A tyrosine flanked by a proline and a threonine marks the binding site on CutA, a bacterial divalent-cation tolerance protein. It sits in a loop that both chains of the starting antibody Fv reach.

CutA sequence: MRFVVFITVPDEETGVKIARWLVEKKLAACINIIPISKSVYIWKGKVEEHPEFLLVVKTKEKVFDMLKEEVEKIHPYTVPEIIGFEIKKSAEKYANWWDEIIPD

Starting Fv: VH: EVQLVESGGGLVQPGGSLRLSCAASGFTIGDYYMHWVRQAPGKGLEWVARIDPEEGTTRYADSVKGRFTISADTSKNTAYLQMNSLRAEDTAVYYCARTDKSPPPSPHTFDYWGQGTLVTVSS VL: DIQMTQSPSSLSASVGDRVTITCRASQDIPAPTDLLLAWYQQKPGKAPKLLIYWKNRLQSGVPSRFSGSGSGTDFTLTISSLQPEDFATYYCQQRWGDSWTFGQGTKVEIK

Predicted complex (target, then binder):
């Protein structure tokens, strides 16, 4: 099952380092790093706003637990955002390349 | 006001046992990881153990595995360290500390520490 | 396992001096371990106090004369103008997975 995983990080440098770590371990086929202009949330009773970065991770469901464990080892947040989404459709050639990097 | 108060230290012979307590106030321990960190006289800091009081999951330093047990009672807002088969090298001041697990963005740091309780293991 | 080695083990300095303490990790891990580094201050007879987290971010209430820097395996704590209240022992601390490893400490004495 092809998965897209969102991981939020505090800055671009951390995002690049985590992305390289995951790709080198073949836990991800490709990762996009996207600036988040503002993350808005409630923390300790107050609304907070901070810029962050989003990792869009192309991977497989079967490696998600290992991917999560590897990210949790090195992520600067104690409870990082690591959420997965099932892919229903993809262009054939891109999906074939994805499957070559991370076999079923 | 956040406070952590350790108690239960004292003099014990090798092979003996002690139970340390860490009473927390000003916060709910279920929202944090609770840790024990020790410091032998004239030496540096050594991490000992961690518990997630909400889930009950534990982690230990290799030097204490099988001898020490960390636990927590959320109804009393207190963490504990049961120390068995004590050795002379366990002589230290034992600190209780916390790590914020509130998402996001909480760092992996010990933001509050207790004042410590002395454990002396001697014949 | 990661071991953290601090230099120097002790130093003497005067009020107003710039003080630099270094911390070296035993392994070069290509992951973002830089943000898993913290610095603590411990005064005699007291518990440690968090100074710096994520390598270079000041904890609330910590004076701006403290700063952190470094990358890879080499990290530095700097006190830009030493004050009498800065007489203490300083520890670096690295986290990796479920391991928290402290340096052996650097004692700062005021002449």
């Amino acid at each position: 099952m092809r998965f897209v995983v969102f991981i939020t990080v505090p800055d671009e440098e951390t995002g690049v380092k985590i992305a390289r770590w995951l790709v080198e371990k073949k836990l991800a086929a490709c990762i996009n790093i996207i600036p988040i202009s503002k993350s808005v949330y409630i923390w300790k009773g107050k609304v907070e706003e901070h810029p962050e970065f989003l990792l869009v991770v192309k991977t497989k469901e079967k490696v998600f637990d290992m991917l999560k464990e590897e990210v949790e080892k090195i992520h600067p947040y104690t409870v990082p955002e690591i959420i997965g989404f099932e892919i229903k459709k993809s262009a054939e050639k891109y999906a074939n390349w994805w499957d070559e990097i991370i076999p079923d | 006001e956040v406070q952590l108060v350790e108690s239960g230290g004292g003099l014990v012979q090798p092979g003996g046992s002690l139970r340390l307590s860490c009473a927390a106030s000003g916060f709910t321990i279920g929202d944090y990881y609770m840790h024990w960190v020790r410091q032998a006289p004239g030496k540096g800091l050594e991490w000992v153990a961690r518990i997630d009081p909400e889930e009950g999951t534990t982690r230990y330093a290799d030097s204490v595995k099988g001898r020490f047990t960390i636990s927590a009672d959320t109804s009393k807002n207190t963490a504990y360290l049961q120390m068995n088969s004590l050795r002379a090298e366990d002589t230290a001041v034992y600190y209780c500390a916390r790590t914020d697990k509130s998402p996001p963005p909480s760092p992996h740091t010990f933001d509050y520490w207790g004042q410590g309780t002395l454990v002396t293991v001697s014949s | 396992d990661i071991q953290m080695t601090q230099s120097p083990s002790s130093l003497s300095a005067s009020v107003g001096d710039r003080v630099t303490i270094t911390c070296r990790a035993s392994q070069d891990i290509p992951a973002p371990t830089d943000l898993l580094l913290a610095w603590y201050q411990q005064k005699p007879g007291k518990a440690p106090k968090l100074l710096i987290y994520w390598k270079n971010r000041l904890q609330s209430g910590v004076p701006s004369r403290f700063s952190g820097s470094g990358s890879g395996t080499d990290f530095t704590l700097t006190i830009s103008s030493l004050q009498p209240e800065d007489f203490a022992t300083y520890y670096c601390q690295q986290r990796w997975g479920d391991s928290w490893t402290f340096g052996q400490g650097t004692k700062v004495e005021i002449k």

Every structure here, like every gain, loss or tie, is computed rather than measured. Numbering runs sequentially along each chain, and antibody residues are marked heavy or light.

The tyrosine is target Y77. Heavy CDR-H3 and light W54 gather around it and hydrogen-bond to its loop's backbone, while light CDR-L1 and CDR-L3 cover the neighboring helices. Each candidate is made from the best design so far, the incumbent, and compared with it.

## Candidate 1

Heavy P103G comes out about level in the prediction, so the incumbent stays. This CDR-H3 proline rests against target V79, whereas glycine only grazes V79 and W43. Heavy S106 gains a hydrogen bond to target W43, but heavy R98 approaches the similarly charged target K44. Gains and losses may cancel.

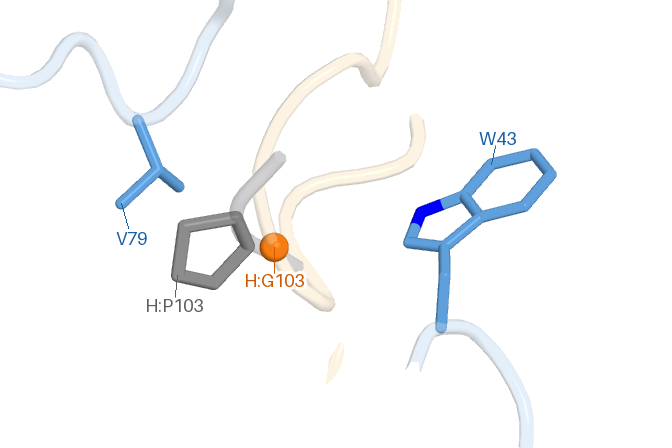
Heavy P103G beside target W43 and V79, with the old side chain gray, the new orange and the target's residues blue. These views use one predicted model apiece and draw its polar contacts as dashes; the text goes by what most predictions agree on, which may be fewer bonds.

## Candidate 2

Heavy Y32L + light G97I is disfavored by the calculation. Heavy Y32 has no consistent partner, while light G97 in CDR-L3 bonds backbone to backbone with target K73. A branched side chain might crowd that close approach, but the candidate cannot be placed reliably, and neither swap is isolated.

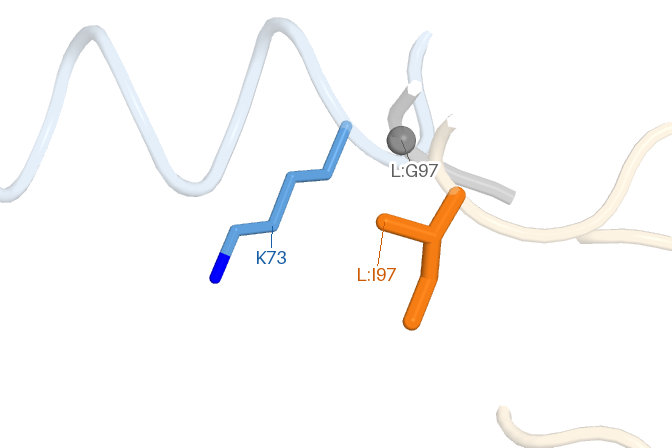
Light G97I with target K73.

## Candidate 3

Heavy T99F is predicted to impair binding. The threonine, near the base of CDR-H3, only brushes target T78, so its contacts explain little. A bulky ring could distort the loop, though there is no dependable model of the complex to check.

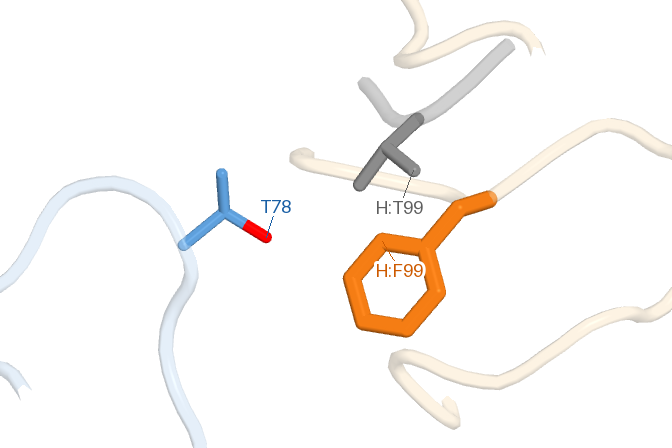
Heavy T99F near target T78.

## Candidate 4

Heavy P103L + heavy H108N comes out behind in the prediction. It replaces both the proline lying on target V79 and a histidine that nestles against target P76, Y77 and T78, hydrogen-bonding to the backbone of H75 and Y77. Losing that ring seems the likelier cost, but the new binding arrangement is uncertain.

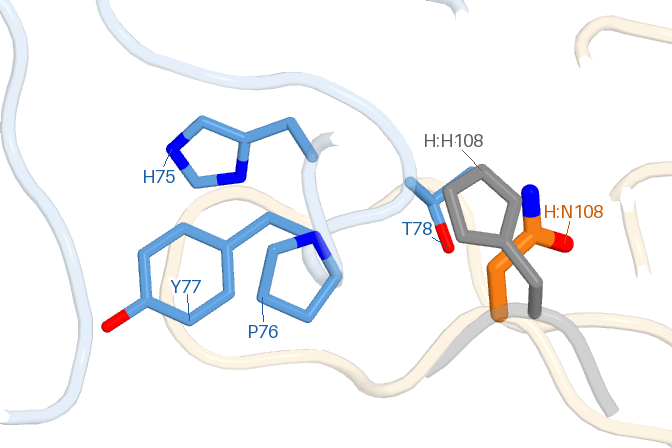
Heavy H108N against target H75, P76, Y77 and T78.

## Candidate 5

With heavy H108N + light L36N, the Fv is expected to be a weaker binder. The same histidine goes, along with a CDR-L1 leucine that touches target I74. Again no trustworthy placement emerges. Suspicion falls on the shared histidine swap, although it is not tested alone.

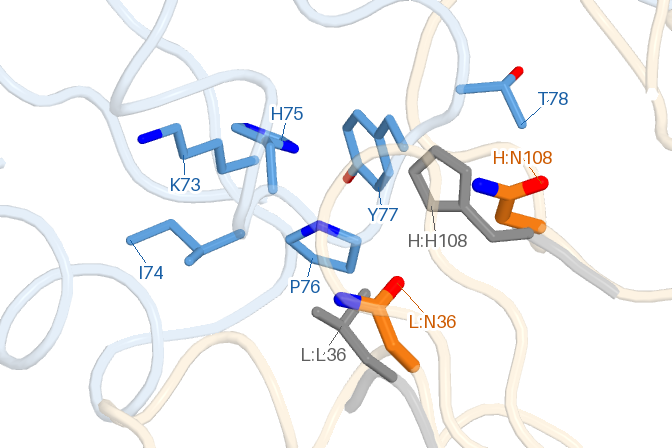
Heavy H108N + light L36N laid onto the earlier design's pose, beside target K73 through T78.

## Candidate 6

The calculation disfavors heavy S102P. The serine only skims target W43 and T78, and the candidate's position on CutA is unresolved. Proline restricts the backbone and removes an amide hydrogen, which may upset the shape of CDR-H3. The starting design is still the incumbent.

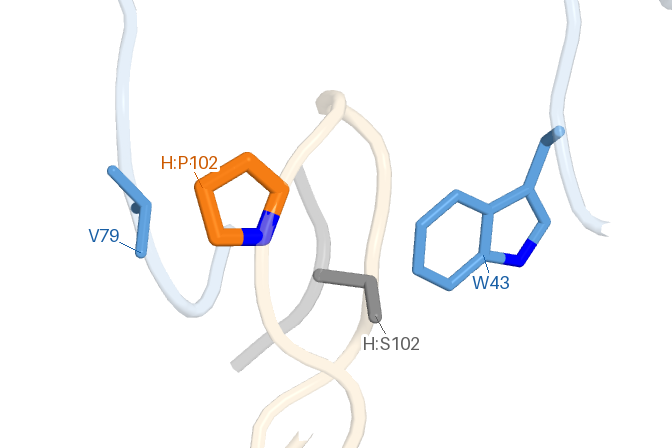
Heavy S102P with target W43 and V79.

## Candidate 7

Heavy P105R comes out far ahead in the prediction and becomes the incumbent. The proline, midway along CDR-H3, lies among target Y41, W43 and Y77. Arginine gives up W43 but keeps both tyrosines, hydrogen-bonds to Y77, and extends to target H50 and E52, forming a salt bridge with the glutamate.

The fit plausibly comes from a long stem that lies along aromatic rings and a positive tip that reaches an acid. Hydrogen bonds also appear elsewhere: heavy Y32 to target K44, heavy S106 to target W43, and light T33 to the backbone of target I74.

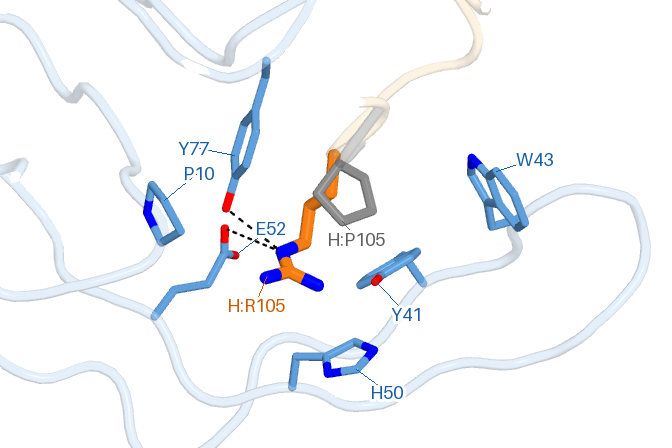
Heavy P105R among target Y41, W43, H50, E52 and Y77.

## Candidate 8

Light P30N + light L36N + light W96F is favored by the calculation, and all three swaps carry forward. Light N36 trades leucine's nonpolar contact with target I74 for a hydrogen bond to its backbone, while light T33 loses its own bond there. Light N30 loosens the contact with target W21, and light F96 leaves W21 but stays against target K73 and I74. Light R95 gains a bond to the backbone of target K73.

An amide suits exposed backbone, though the credit cannot be divided. Light L36N also appears in candidate 5, so its presence here adds to the suspicion of heavy H108N.

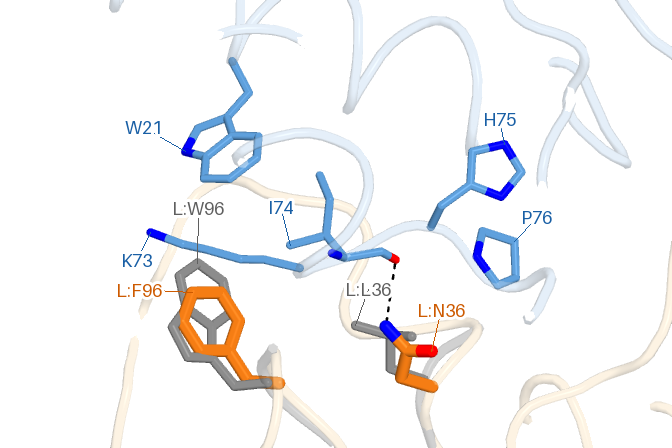
Light L36N + light W96F near target W21, K73 and I74.

## Candidate 9

Light L35I + light F96Y is predicted to improve binding and takes over as incumbent. In CDR-L1, isoleucine keeps leucine's contacts with target T14 and P76 but drops P10. In CDR-L3, tyrosine covers target K73 and I74 just as phenylalanine does. Light K55 moves near target K17, another positive charge. These contacts do not explain the gain.

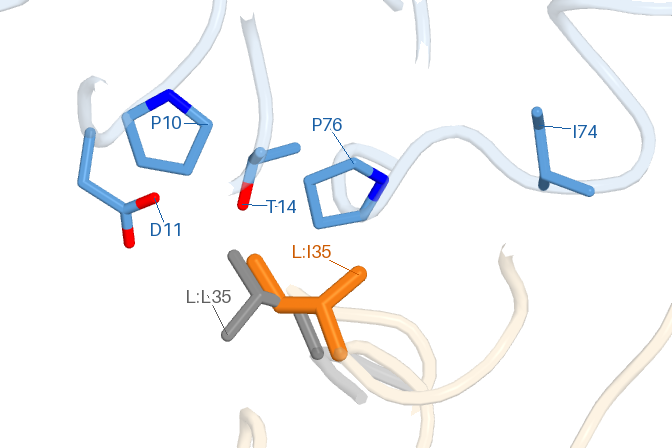
Light L35I beside target P10, T14 and P76.

## Candidate 10

Light I35S + light K55L falls behind in the prediction. Serine still touches target T14 and P76 and adds a hydrogen bond to T14. In CDR-L2, leucine escapes the like charge of target K17 but forfeits lysine's salt bridge with target E13. That lost bridge, or serine's smaller nonpolar surface, may outweigh the additions, which include a bond from heavy S102 to target K44.

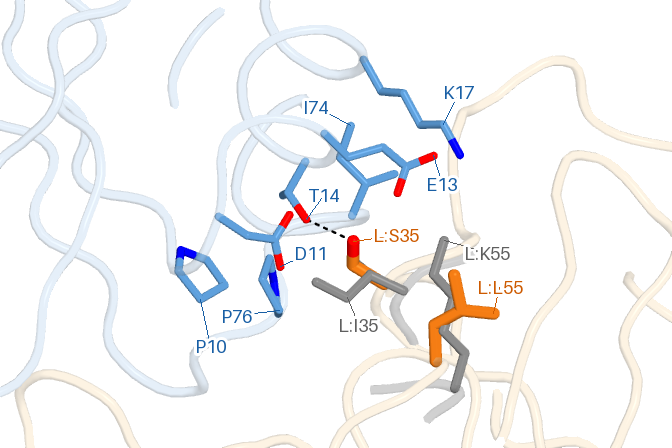
Light I35S + light K55L with target E13, T14, K17 and P76.

## Candidate 11

Light D34G leaves predicted binding essentially unchanged and is not kept. The CDR-L1 aspartate forms a salt bridge with target K17 but sits near the negative target E13, so glycine removes attraction and repulsion together. New contacts from light T33 and light I35 to target K17 may also compensate.

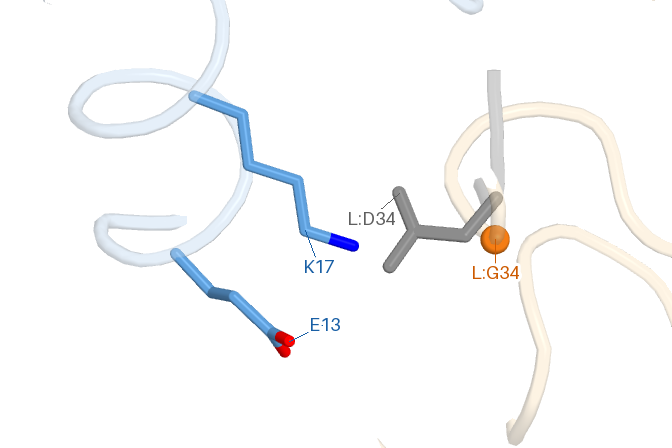
Light D34G beside target E13 and K17.

## Candidate 12

A weaker binder is expected from heavy K101L + heavy S106F. Leucine settles against target T78. Phenylalanine preserves serine's backbone bond to T78, but leans on target W43 where serine hydrogen-bonds to it. Although heavy R105 gains a bond to target H50, target K44 loses its hydrogen bond with heavy Y32 and its salt bridge with heavy D100. The added nonpolar contact apparently cannot repay these polar losses.

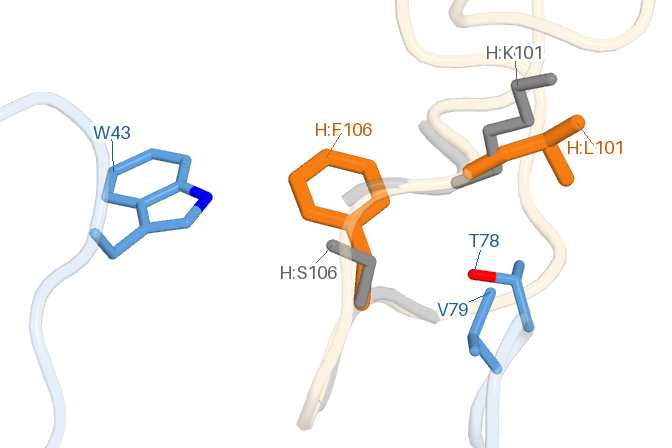
Heavy K101L + heavy S106F near target W43, T78 and V79.

## Candidate 13

Heavy R105G + heavy S106A + heavy H108Y is disfavored by the calculation. Glycine surrenders arginine's salt bridge with target E52 and hardly reaches target Y77. Alanine cannot make serine's side-chain bond to target W43. Tyrosine bonds through its backbone to target P76, but histidine's bonds to target H75 and Y77 disappear. Given candidate 7, losing arginine probably matters, though each swap could contribute.

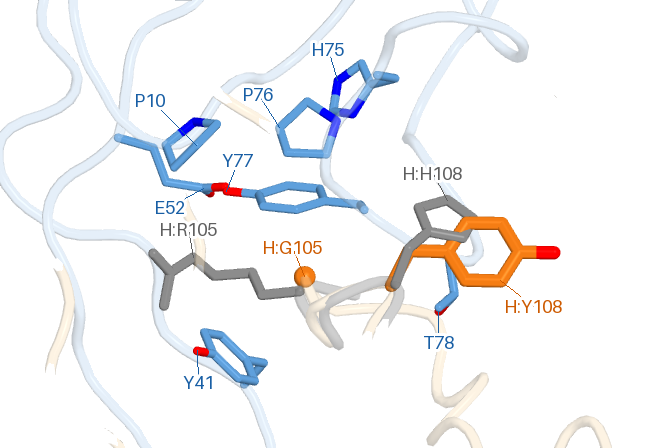
Heavy R105G + heavy H108Y with target Y41, E52 and H75 through T78.

## Candidate 14

Heavy T99V + light I29T is expected to be a stronger binder and becomes the incumbent. Valine, like threonine, only brushes target T78, and light T29 picks up a faint contact with target W21 that isoleucine lacks. The contacts offer little explanation. Valine is close to threonine in size, unlike the phenylalanine of candidate 3, so it may fit the loop's base more easily than a ring.

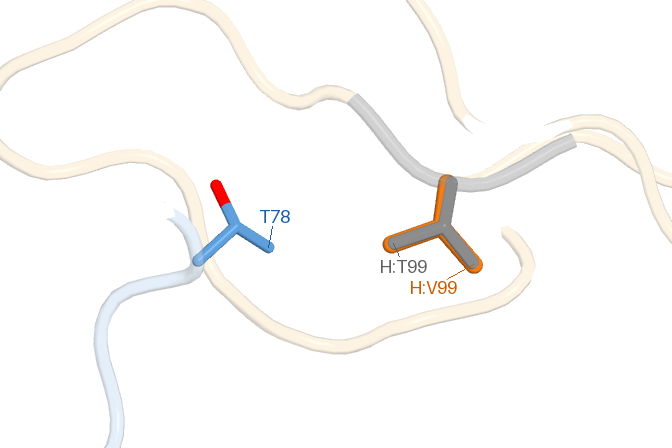
Heavy T99V near target T78.

## Candidate 15

Heavy Y33G + heavy S102D + light N36F comes out far behind in the prediction. Phenylalanine lies against target I74, H75 and P76 but loses asparagine's bond to the I74 backbone. Heavy D102 makes a backbone hydrogen bond to target W43, which serine only skims. Heavy Y33 scarcely meets target T78, yet replacing it with glycine could loosen CDR-H1. Lost loop support and the lost polar bond are both plausible causes.

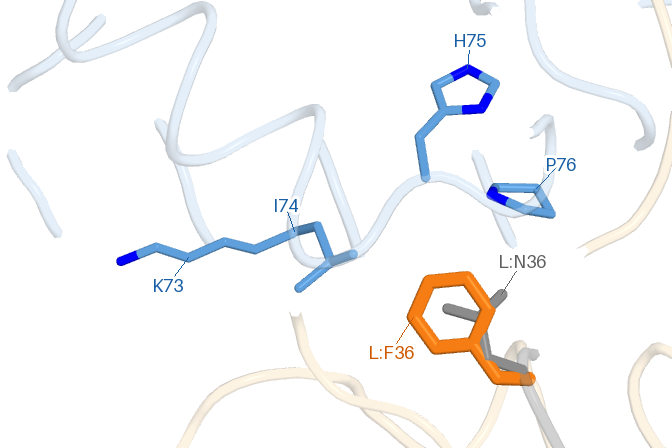
Light N36F against target K73, I74, H75 and P76.

## What CutA asks of a binder

Candidate 14 is the best design, far ahead of the start in the prediction. It carries heavy T99V + P105R and light I29T + P30N + L35I + L36N + W96Y.

Final Fv: VH: EVQLVESGGGLVQPGGSLRLSCAASGFTIGDYYMHWVRQAPGKGLEWVARIDPEEGTTRYADSVKGRFTISADTSKNTAYLQMNSLRAEDTAVYYCARVDKSPPRSPHTFDYWGQGTLVTVSS VL: DIQMTQSPSSLSASVGDRVTITCRASQDTNAPTDINLAWYQQKPGKAPKLLIYWKNRLQSGVPSRFSGSGSGTDFTLTISSLQPEDFATYYCQQRYGDSWTFGQGTKVEIK

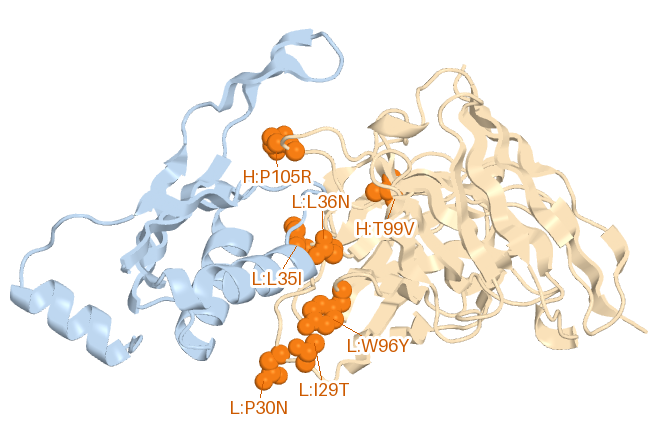
The final complex, with CutA pale blue, the Fv pale orange and side chains that differ from the start as orange spheres.

The predictions most clearly favor arginine at heavy 105, reaching past target Y41 and Y77 to E52. It is the only gain traced to a single swap.

They also favor designs that hydrogen-bond to the target backbone from E72 to T78, using heavy D100, S106 and H108 and light N36, W54, R95 and G97. Around these, favored designs pair heavy Y32 and D100 with target K44, and light K55 with target E13. They keep an aliphatic side chain at light 35 against target P76 and an aromatic one at light 96 against target K73 and I74. These preferences are less certain, resting on combined swaps or on contacts alone.

Heavy 103 and light 34 each tolerate glycine. The calculations argue against a bulky ring at heavy 99 or proline at heavy 102 and, more tentatively, against replacing heavy H108 or trading the small hydrogen-bonding side chains at heavy 106 and light 36 for phenylalanine.